Student: The target is the bacterial CRISPR-associated endoribonuclease Cas2: MMFVLVAYDISDTSRRNRVAKILSSCGERVNFSVFECEFKKAEIFRKLKRELKGAIRPKEDHVRYYPICRKCRNKISVQGYGGTTGHETVRFA

The starting antibody Fv, with each chain numbered sequentially, is: VH: QVQLQQSGAEVMKPGASVKISCKGTGYTFTDYNMEWVKQRPGHGLERIGEIDLESGKANYNEKFRGKATFTADKSSKTAYMQLSSLTSEDSAVYYCARADMYVEALVYWGQGTSVTVSS VL: DVLMTQTPLSLPVSLGDQASISCRSSQSLKSTYKYILLEWYLQKPGQSPKLLIYKVSKRLSGVPDRFSGSGSGTDFTLKISRVEAEDLGVYYCFQDQETPPTFGGGTKLEIK

This is the structural model for those sequences.
């Protein structure tokens, strides 16, 4: 089980949205351009890297991968409210 | 506070074209694609496609290629869908919708625009 | 295209009943990654569709916990543990796993 923080800097909206959609399948968005992703095997993580390589323009776009060890993951601290404040304006009624 | 406000109902003749507008307020308009959905009475929902509001690039479901054309005006924060060569099968309610950043799904919907094509 | 078939087409219930709505895809919705991009929407009479569930089982903020989603492969289910009057309307499943994204045909939840 691998835990990887993925951060990206992509100015083109279409490419950014594609990258975000792929990363949404891997885990949870925790900031505007940051996802916390989980992979059962290192092979699946390598597949993600290949897929994102095909989705970006390397001369314009930037993606960083921060593998986080299991012990360090348990020590992640959060301050402030969650990034889901926009959801509070959407009502089921 | 995100709101998508669509233009009013349209009654059209076969063969005509119609242009539906969708104004997005309460957010940075170009940060999100605008998606378009068709609802015929009794036929449920159909996704037509989407437009990248920053670049103007559109991606259409093949079924709607040549039928629907997406454009946008960044200065007025308005997306448009034009339907050409109208037939009775184009009579539907059309929605614009936008994904939520954290959910990555269509959370914000316009109120719908009814298009009626009468012979 | 992935065809999404919903059953039943109409589901008459009494208030307080449990309701179960099925959505079947024409091909397996498998992700190499953690989540399958499958969603449930409710459209109440005269209203726009509203998202209820995303990623198979995650409730949108503000959606009551009587709604639950489950499933994998080709078979997906939305359950409502105790139907209330505000739950009436048409439910649509939606897959965004395969291109093009497609909706199910809808299931009308209505009073007996």
């Amino acid at each position: 089980m691998m835990f990887v923080l993925v951060a990206y800097d992509i100015s083109d909206t279409s490419r950014r949205n594609r990258v975000a959609k792929i990363l949404s399948s891997c885990g949870e968005r925790v900031n505007f351009s940051v996802f916390e992703c989980e992979f059962k095997k290192a092979e699946i993580f390598r597949k993600l890297k290949r897929e994102l390589k095909g989705a970006i323009r390397p001369k314009e776009d930037h993606v960083r991968y921060y593998p986080i060890c299991r012990k360090c993951r348990n020590k992640i601290s959060v301050q402030g409210y969650g990034g889901t404040t926009g959801h509070e304006t959407v009502r089921f009624a | 506070q995100v709101q998508l406000q669509q233009s009013g109902a349209e009654v059209m003749k076969p063969g005509a074209s119609v242009k539906i507008s969708c104004k997005g307020t309460g957010y940075t308009f170009t940060d999100y694609n605008m998606e378009w959905v068709k609802q015929r009475p009794g036929h449920g929902l159909e996704r037509i496609g989407e437009i990248d509001l920053e670049s103007g690039k559109a991606n259409y479901n093949e079924k709607f290629r040549g039928k629907a054309t997406f454009t946008a005006d960044k200065s007025s924060k308005t997306a448009y869908m034009q339907l050409s060569s109208l037939t009775s099968e184009d009579s539907a309610v059309y929605y614009c919708a936008r994904a939520d950043m954290y959910v990555e799904a269509l959370v914000y919907w316009g109120q719908g625009t009814s298009v009626t094509v009468s012979s | 295209d992935v065809l999404m078939t919903q059953t039943p087409l109409s589901l008459p219930v009494s208030l307080g009943d449990q309701a179960s709505i099925s959505c079947r895809s024409s091909q397996s919705l498998k992700s190499t990654y953690k989540y399958i991009l499958l969603e449930w929407y409710l459209q109440k009479p005269g209203q726009s569709p509203k998202l209820l569930i995303y990623k198979v089982s995650k409730r949108l903020s503000g959606v009551p916990d009587r709604f639950s989603g489950s499933g994998s492969g080709t078979d997906f289910t939305l359950k409502i543990s105790r139907v209330e009057a505000e739950d009436l309307g048409v439910y649509y499943c939606f897959q965004d796993q395969e291109t093009p994204p497609t909706f199910g045909g809808g299931t009308k939840l209505e009073i007996k």

Tutor: All the structures and binding outcomes here are computer predictions, not measurements.

Student: The first mutant combines H:p.Tyr32Phe, H:p.Tyr102Trp and H:p.Glu104Asn. H:Tyr32 has no lasting contact. In CDR-H3, H:Tyr102 rests against target Arg29 and His87, while H:Glu104 touches Ser24 and forms a salt bridge with Arg29. What happens?

Tutor: It outperforms the start in silico and becomes the working design. The pose shifts, and H:Trp102 spreads across target Arg29 through Phe32, plus Tyr81. H:Asn104 keeps only Ser24, and H:Asp31 gains a salt bridge to target Arg16. The broader ring may offset the lost Arg29 pairing, though the replacements share the credit.

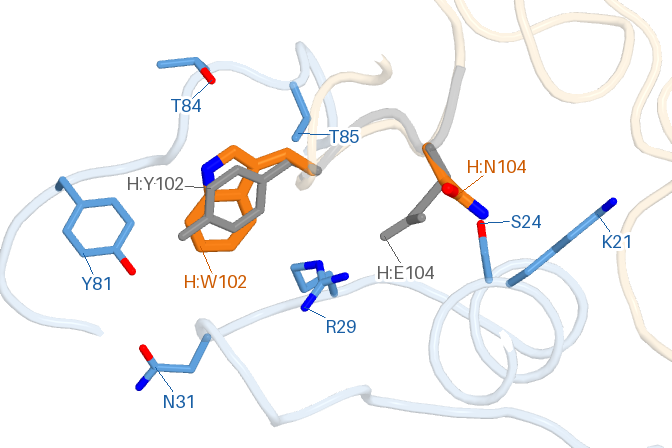
H:p.Tyr102Trp and H:p.Glu104Asn near target Ser24, Arg29 and Asn31, with old side chains gray, new ones orange and target residues blue. Dashes in these pictures mark polar contacts in a single prediction; the discussion ignores those that don't recur across predictions.

Student: What about L:p.Tyr54Phe in the framework with L:p.Ser61Gly in CDR-L2? Neither residue steadily touches the target.

Tutor: The ranking is essentially unchanged, so the working design stays. The new residues make no steady contact either, which probably explains the tolerance.

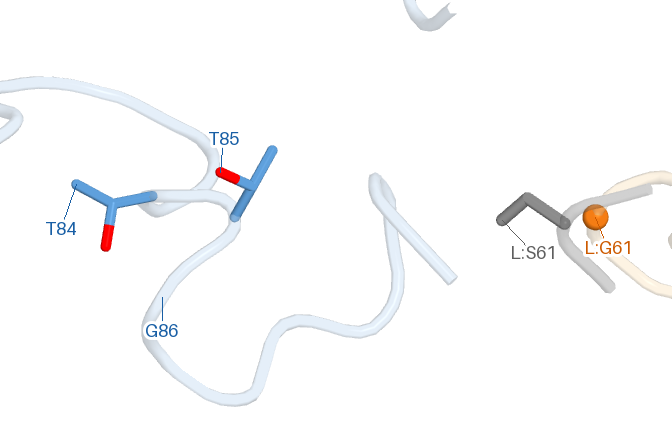
L:p.Ser61Gly with target Thr84, Thr85 and Gly86.

Student: Next come H:p.Trp102Tyr, H:p.Val103Pro and L:p.Lys34Arg. H:Trp102 covers the target's Arg29 stretch, and H:Val103 has no stable partner. L:Lys34, in CDR-L1, bonds backbone to backbone with target Ser25, touches Cys26 and pairs with Glu38.

Tutor: That ranks worse and is dropped. L:Arg34 keeps the backbone bond and salt bridge, but the pose moves and H:Tyr102 lies against target Glu28 and His87. The smaller ring or the rigid proline may be repositioning CDR-H3.

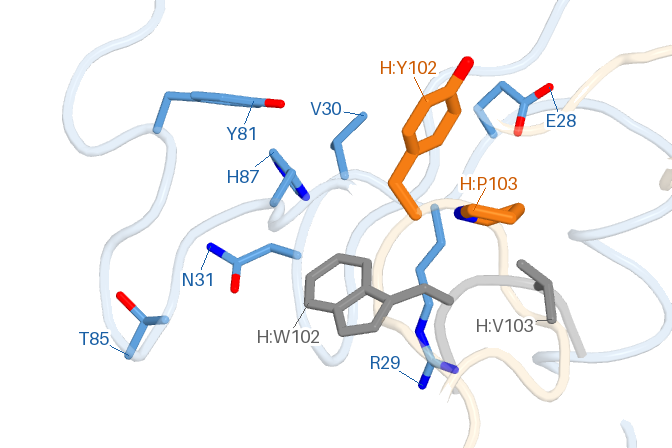
H:p.Trp102Tyr and H:p.Val103Pro near target Glu28, Arg29 and His87.

Student: And L:p.Leu37Phe with L:p.Asp96Arg? L:Leu37 in CDR-L1 touches target Lys21, and L:Asp96 in CDR-L3 forms a salt bridge with it.

Tutor: A predicted gain, and both carry forward. L:Phe37 lies along the target helix at Lys21, Ser24 and Ser25. L:Arg96 makes a hydrogen bond involving backbone with Lys21, although their like charges sit close. Wider helix coverage plausibly outweighs that repulsion.

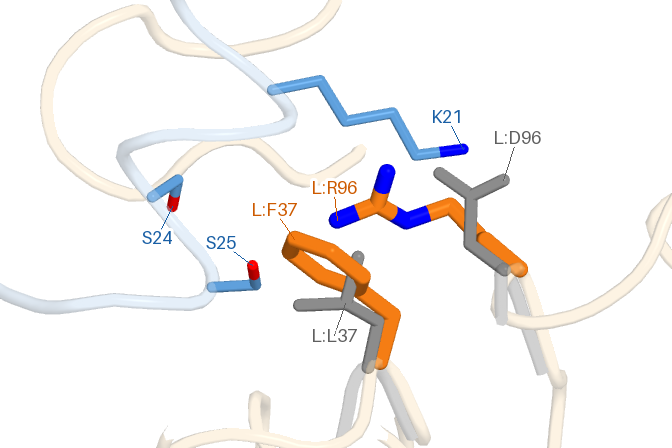
L:p.Leu37Phe and L:p.Asp96Arg beside target Lys21, Ser24 and Ser25.

Student: How do H:p.Asp52Arg, L:p.Tyr33Arg and L:p.Tyr35Gly fare? H:Asp52 in CDR-H2 grazes target Thr13 and Ser14. In CDR-L1, L:Tyr33 nestles among target Ser25, Cys26, Phe39, Ile44 and Leu48 and hydrogen-bonds to Glu51. L:Tyr35 touches Gly27 and bonds to Glu28 and the Ser25 backbone.

Tutor: They underperform badly in silico and are discarded. No reliable bound arrangement emerges. Removing both rings probably strips away an anchor, but the heavy-chain replacement could contribute.

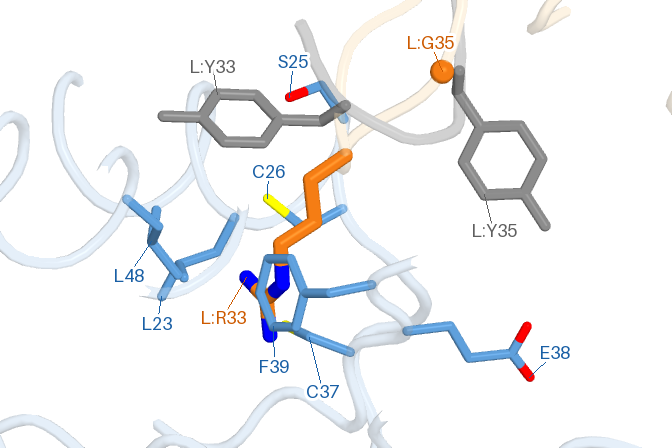
L:p.Tyr33Arg and L:p.Tyr35Gly overlaid on the earlier pose, near target Ser25, Cys26, Phe39 and Leu48.

Student: Take H:p.Asp52Thr and L:p.Tyr35Pro, at the residues grazing target Thr13 and Ser14 and bonding to Ser25 and Glu28, respectively.

Tutor: The predicted loss is large, the placement is uncertain, and neither is kept. Proline lacks both an amide hydrogen and tyrosine's hydroxyl, so it may disrupt the bonds to target Ser25 and Glu28.

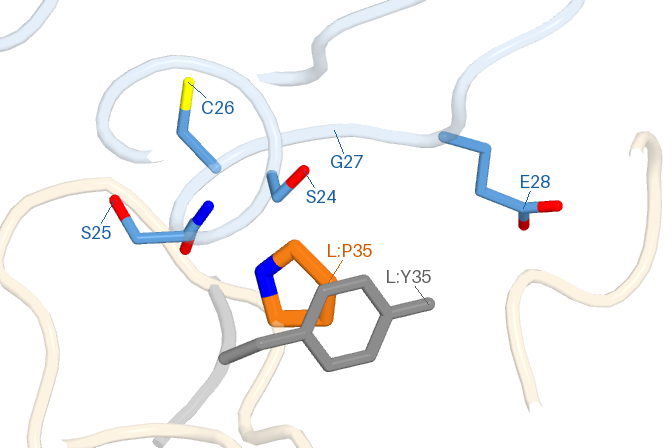
L:p.Tyr35Pro beside target Ser25, Gly27 and Glu28.

Student: What of H:p.Met101Arg, H:p.Trp102Tyr and L:p.Lys34Arg? H:Met101 touches target Arg29 and Phe32, with a backbone hydrogen bond to Arg29. H:Trp102 covers that same stretch, and L:Lys34 pairs with target Glu38.

Tutor: This mutant ranks worse and is set aside. Both arginines preserve their predecessors' contacts, while H:Tyr102 leaves target Val30 and reaches Thr85 through His87. L:Tyr35 loses its bond to target Glu28, which may matter, but the contacts single out no cause.

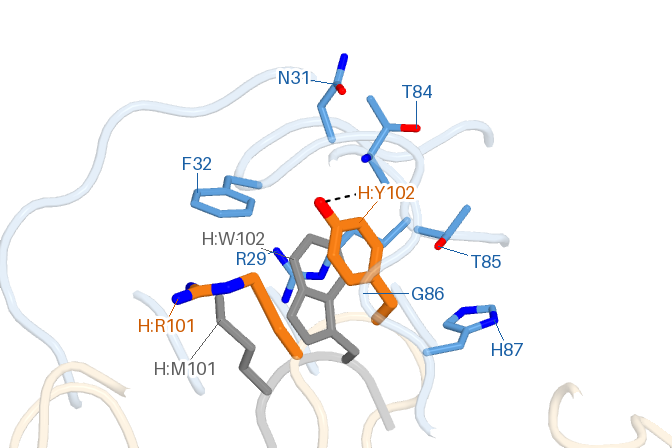
H:p.Trp102Tyr and H:p.Met101Arg near target Arg29, Phe32 and His87.

Student: Now H:p.Asn104Glu and L:p.Tyr33Ile. H:Asn104 touches target Ser24, and L:Tyr33 fills the Phe39, Ile44 and Leu48 patch.

Tutor: It ranks far worse, with no dependable docking, so the working design stands. The start already had H:Glu104, making isoleucine the likelier cause. It is hydrophobic, but short, branched and unable to hydrogen-bond to target Glu51.

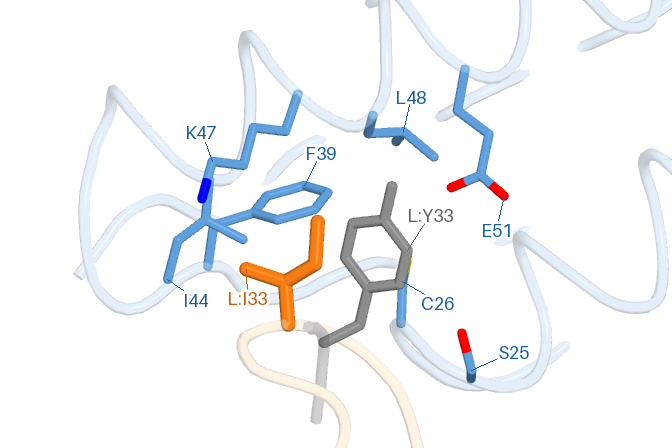
L:p.Tyr33Ile overlaid on the earlier pose, among target Phe39, Ile44, Leu48 and Glu51.

Student: And L:p.Tyr33Arg with L:p.Tyr35Phe, where the tyrosines bond to target Glu51 and Glu28?

Tutor: Another large predicted loss, also rejected. L:Arg33 forms a salt bridge with Glu51 but abandons target Phe39, Ile44 and Leu48. L:Phe35 keeps the Ser25 backbone bond, yet has no hydroxyl for Glu28. Charge pairing apparently cannot make up for these losses.

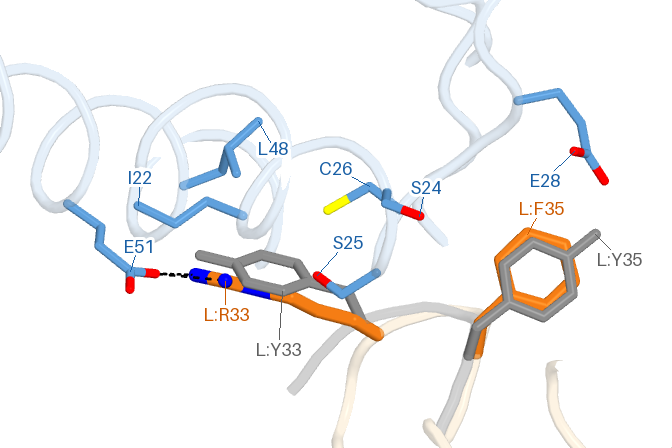
L:p.Tyr33Arg and L:p.Tyr35Phe near target Ser25, Glu28, Leu48 and Glu51.

Student: How about L:p.Phe37Tyr and L:p.Arg96Lys? Both current residues meet target Lys21, and the ring also covers Ser24 and Ser25.

Tutor: The pair underperforms in silico and is not adopted. L:Tyr37 hydrogen-bonds to the backbone of target Lys21 and Ser25, but its ring now rests only on Ser25. L:Lys96 has no steady contact. Even conservative replacements seem able to loosen the fit against this helix.

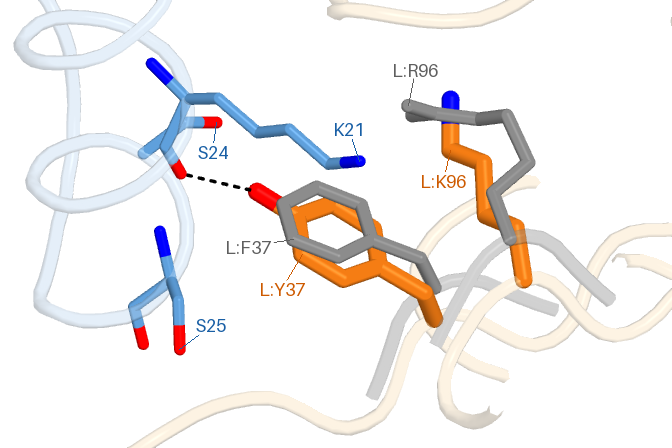
L:p.Phe37Tyr and L:p.Arg96Lys beside target Lys21, Ser24 and Ser25.

Student: Consider L:p.Tyr33Leu, L:p.Tyr35Met and L:p.Phe37Tyr. Those CDR-L1 rings surround target Ser25, reaching Leu48, Glu28 and Lys21, respectively.

Tutor: The mutant ranks much worse and is discarded, with no trustworthy complex. Leucine and methionine offer neither flat rings nor hydroxyls, suggesting that hydrophobicity alone is insufficient here.

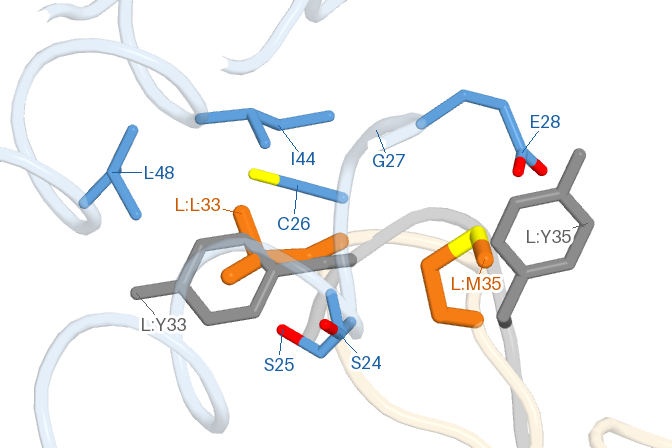
L:p.Tyr33Leu and L:p.Tyr35Met near target Ser25, Glu28, Ile44 and Leu48.

Student: What do H:p.Glu54Asp and H:p.Ala99Ile do? H:Glu54 in CDR-H2 touches and hydrogen-bonds to target Thr13, while H:Ala99 in CDR-H3 has no regular contact.

Tutor: They outperform the working design in silico and join it. H:Asp54 only brushes Thr13 and H:Ile99 stays off the target, so their own contacts do not explain it. H:Thr30 and H:Asp31 gain backbone hydrogen bonds to target Thr13 and Arg16, perhaps because the loops settle differently.

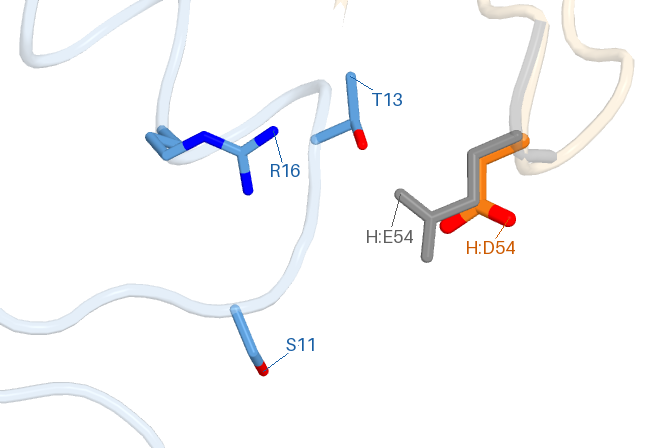
H:p.Glu54Asp near target Ser11, Thr13 and Arg16.

Student: Then H:p.Trp102Gln and L:p.Lys34Asp, replacing the ring over target Arg29 through Phe32 and the partner of target Glu38?

Tutor: A predicted loss, so neither stays. H:Gln102 bonds to the Arg29 backbone and touches target His87, giving up the broad coverage. L:Asp34 retains the Ser25 backbone bond but loses the salt bridge, as expected for an acid facing Glu38. Either could be costly.

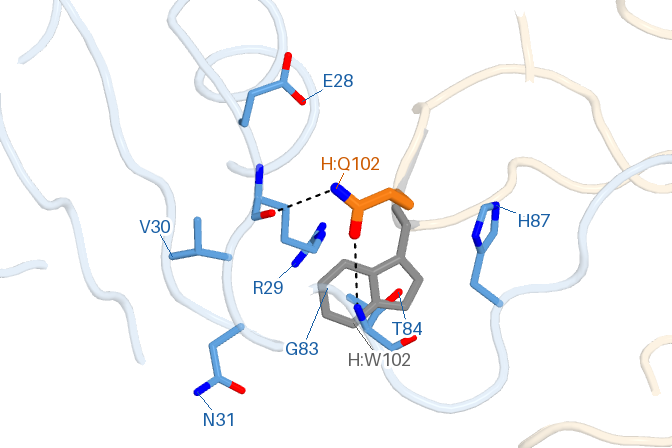
H:p.Trp102Gln near target Arg29, Asn31 and His87.

Student: What about H:p.Trp102Tyr with L:p.Phe37Leu? The current rings cover the target's Arg29 stretch and its Lys21 to Ser25 helix face.

Tutor: That underperforms by a wide margin in silico and is dropped. H:Tyr102 touches only Arg29, and L:Leu37 only Lys21. Shrinking both patches together is the likely problem.

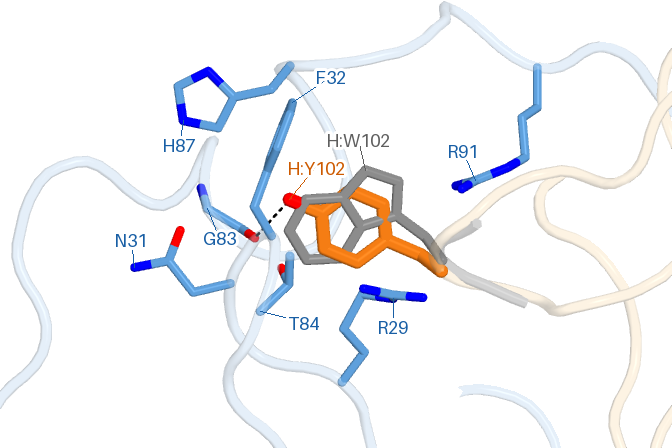
H:p.Trp102Tyr near target Arg29, Asn31 and Phe32.

Student: And H:p.Trp102Arg with L:p.Phe37Leu, at those same two patches?

Tutor: It too ranks far worse and is rejected. The pose shifts, H:Arg102 merely skims the target around Arg29 and Tyr81, and L:Leu37 misses target Ser25. H:Asp31 also loses its bonds to target Arg16. A positive charge beside Arg29 may compound the loss of both rings.

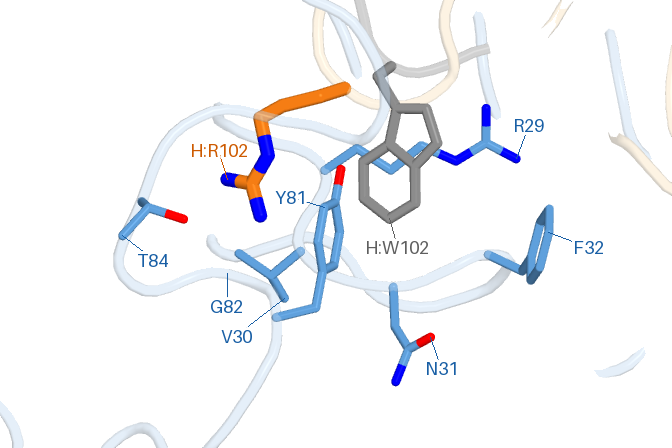
H:p.Trp102Arg near target Arg29, Phe32 and Tyr81.

Student: Here are H:p.Asn33Glu in CDR-H1 and H:p.Leu53Pro in CDR-H2. H:Asn33 lightly touches target Thr13 and Asn17, and H:Leu53 has no steady partner.

Tutor: This ranks better and becomes the working design. H:Glu33 hydrogen-bonds to target Ser14, where the start of a helix could suit a negative charge. H:Pro53 makes no contact but might stiffen its loop, so the credit remains shared.

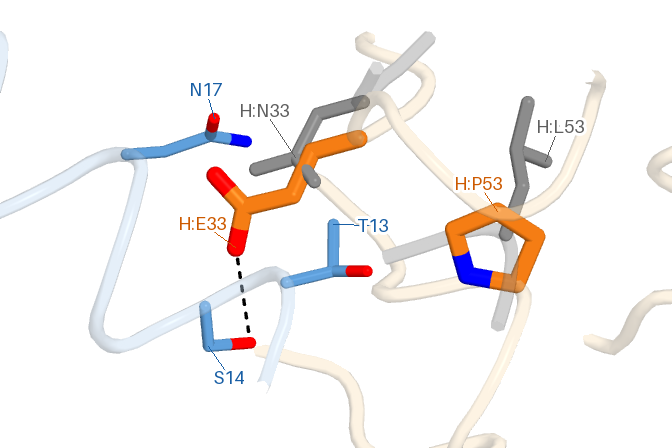
H:p.Asn33Glu and H:p.Leu53Pro near target Thr13, Ser14 and Asn17.

Student: How do H:p.Glu33Gln and H:p.Trp102Tyr compare? H:Glu33 bonds to target Ser14, and H:Trp102 now covers Arg29, Val30 and Asn31.

Tutor: They rank about level, and the working design is retained. H:Gln33 bonds to target Asn17 instead, while H:Tyr102 touches only Arg29. Tryptophan therefore seems dispensable in this setting, unless glutamine is compensating.

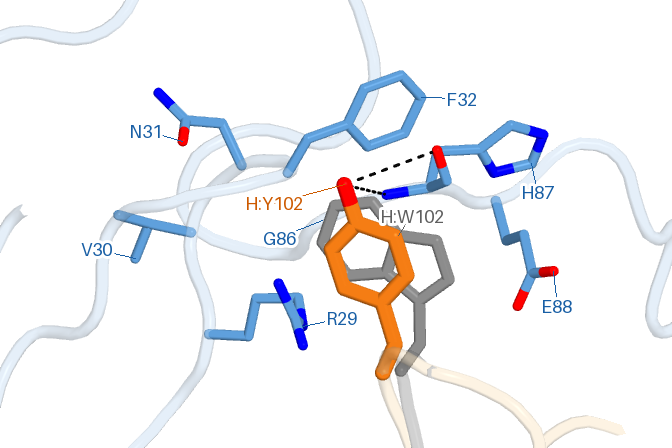
H:p.Trp102Tyr near target Arg29, Val30 and Asn31.

Student: Which design comes out best overall?

Tutor: The working design, which ranks far better than the start and has a confidently predicted interface. It carries H:Phe32, H:Glu33, H:Pro53, H:Asp54, H:Ile99, H:Trp102, H:Asn104, L:Phe37 and L:Arg96: VH: QVQLQQSGAEVMKPGASVKISCKGTGYTFTDFEMEWVKQRPGHGLERIGEIDPDSGKANYNEKFRGKATFTADKSSKTAYMQLSSLTSEDSAVYYCARIDMWVNALVYWGQGTSVTVSS VL: DVLMTQTPLSLPVSLGDQASISCRSSQSLKSTYKYIFLEWYLQKPGQSPKLLIYKVSKRLSGVPDRFSGSGSGTDFTLKISRVEAEDLGVYYCFQRQETPPTFGGGTKLEIK

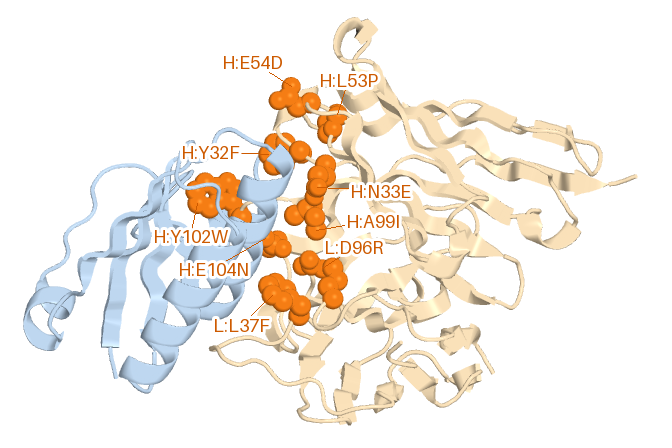
The final complex, with the target pale blue, the binder pale orange and side chains that differ from the start as orange spheres.

Student: So what does this target want from a binder?

Tutor: The predictions favor a CDR-L1 anchor around target Ser25. L:Tyr33 supplies a ring for the Phe39, Ile44 and Leu48 patch and a hydroxyl for Glu51. L:Tyr35 bonds to Ser25 and Glu28, L:Lys34 offers Glu38 a positive charge, and L:Phe37 covers the Lys21 helix, with L:Arg96 alongside.

On the heavy chain, they favor an aromatic at H:102, preferably tryptophan, beside H:Met101 over target Arg29. They also favor acidic H:Asp31 facing target Arg16, and a hydrogen-bonding side chain at H:33 for Ser14 or Asn17.

The mutants with the largest predicted losses all replace L:Tyr33 or L:Tyr35, or pair L:Leu37 with the loss of H:Trp102, so those are the changes to avoid. An acid at L:34 also looks unfavorable. Every mutant combines replacements, so each single-position preference remains an inference.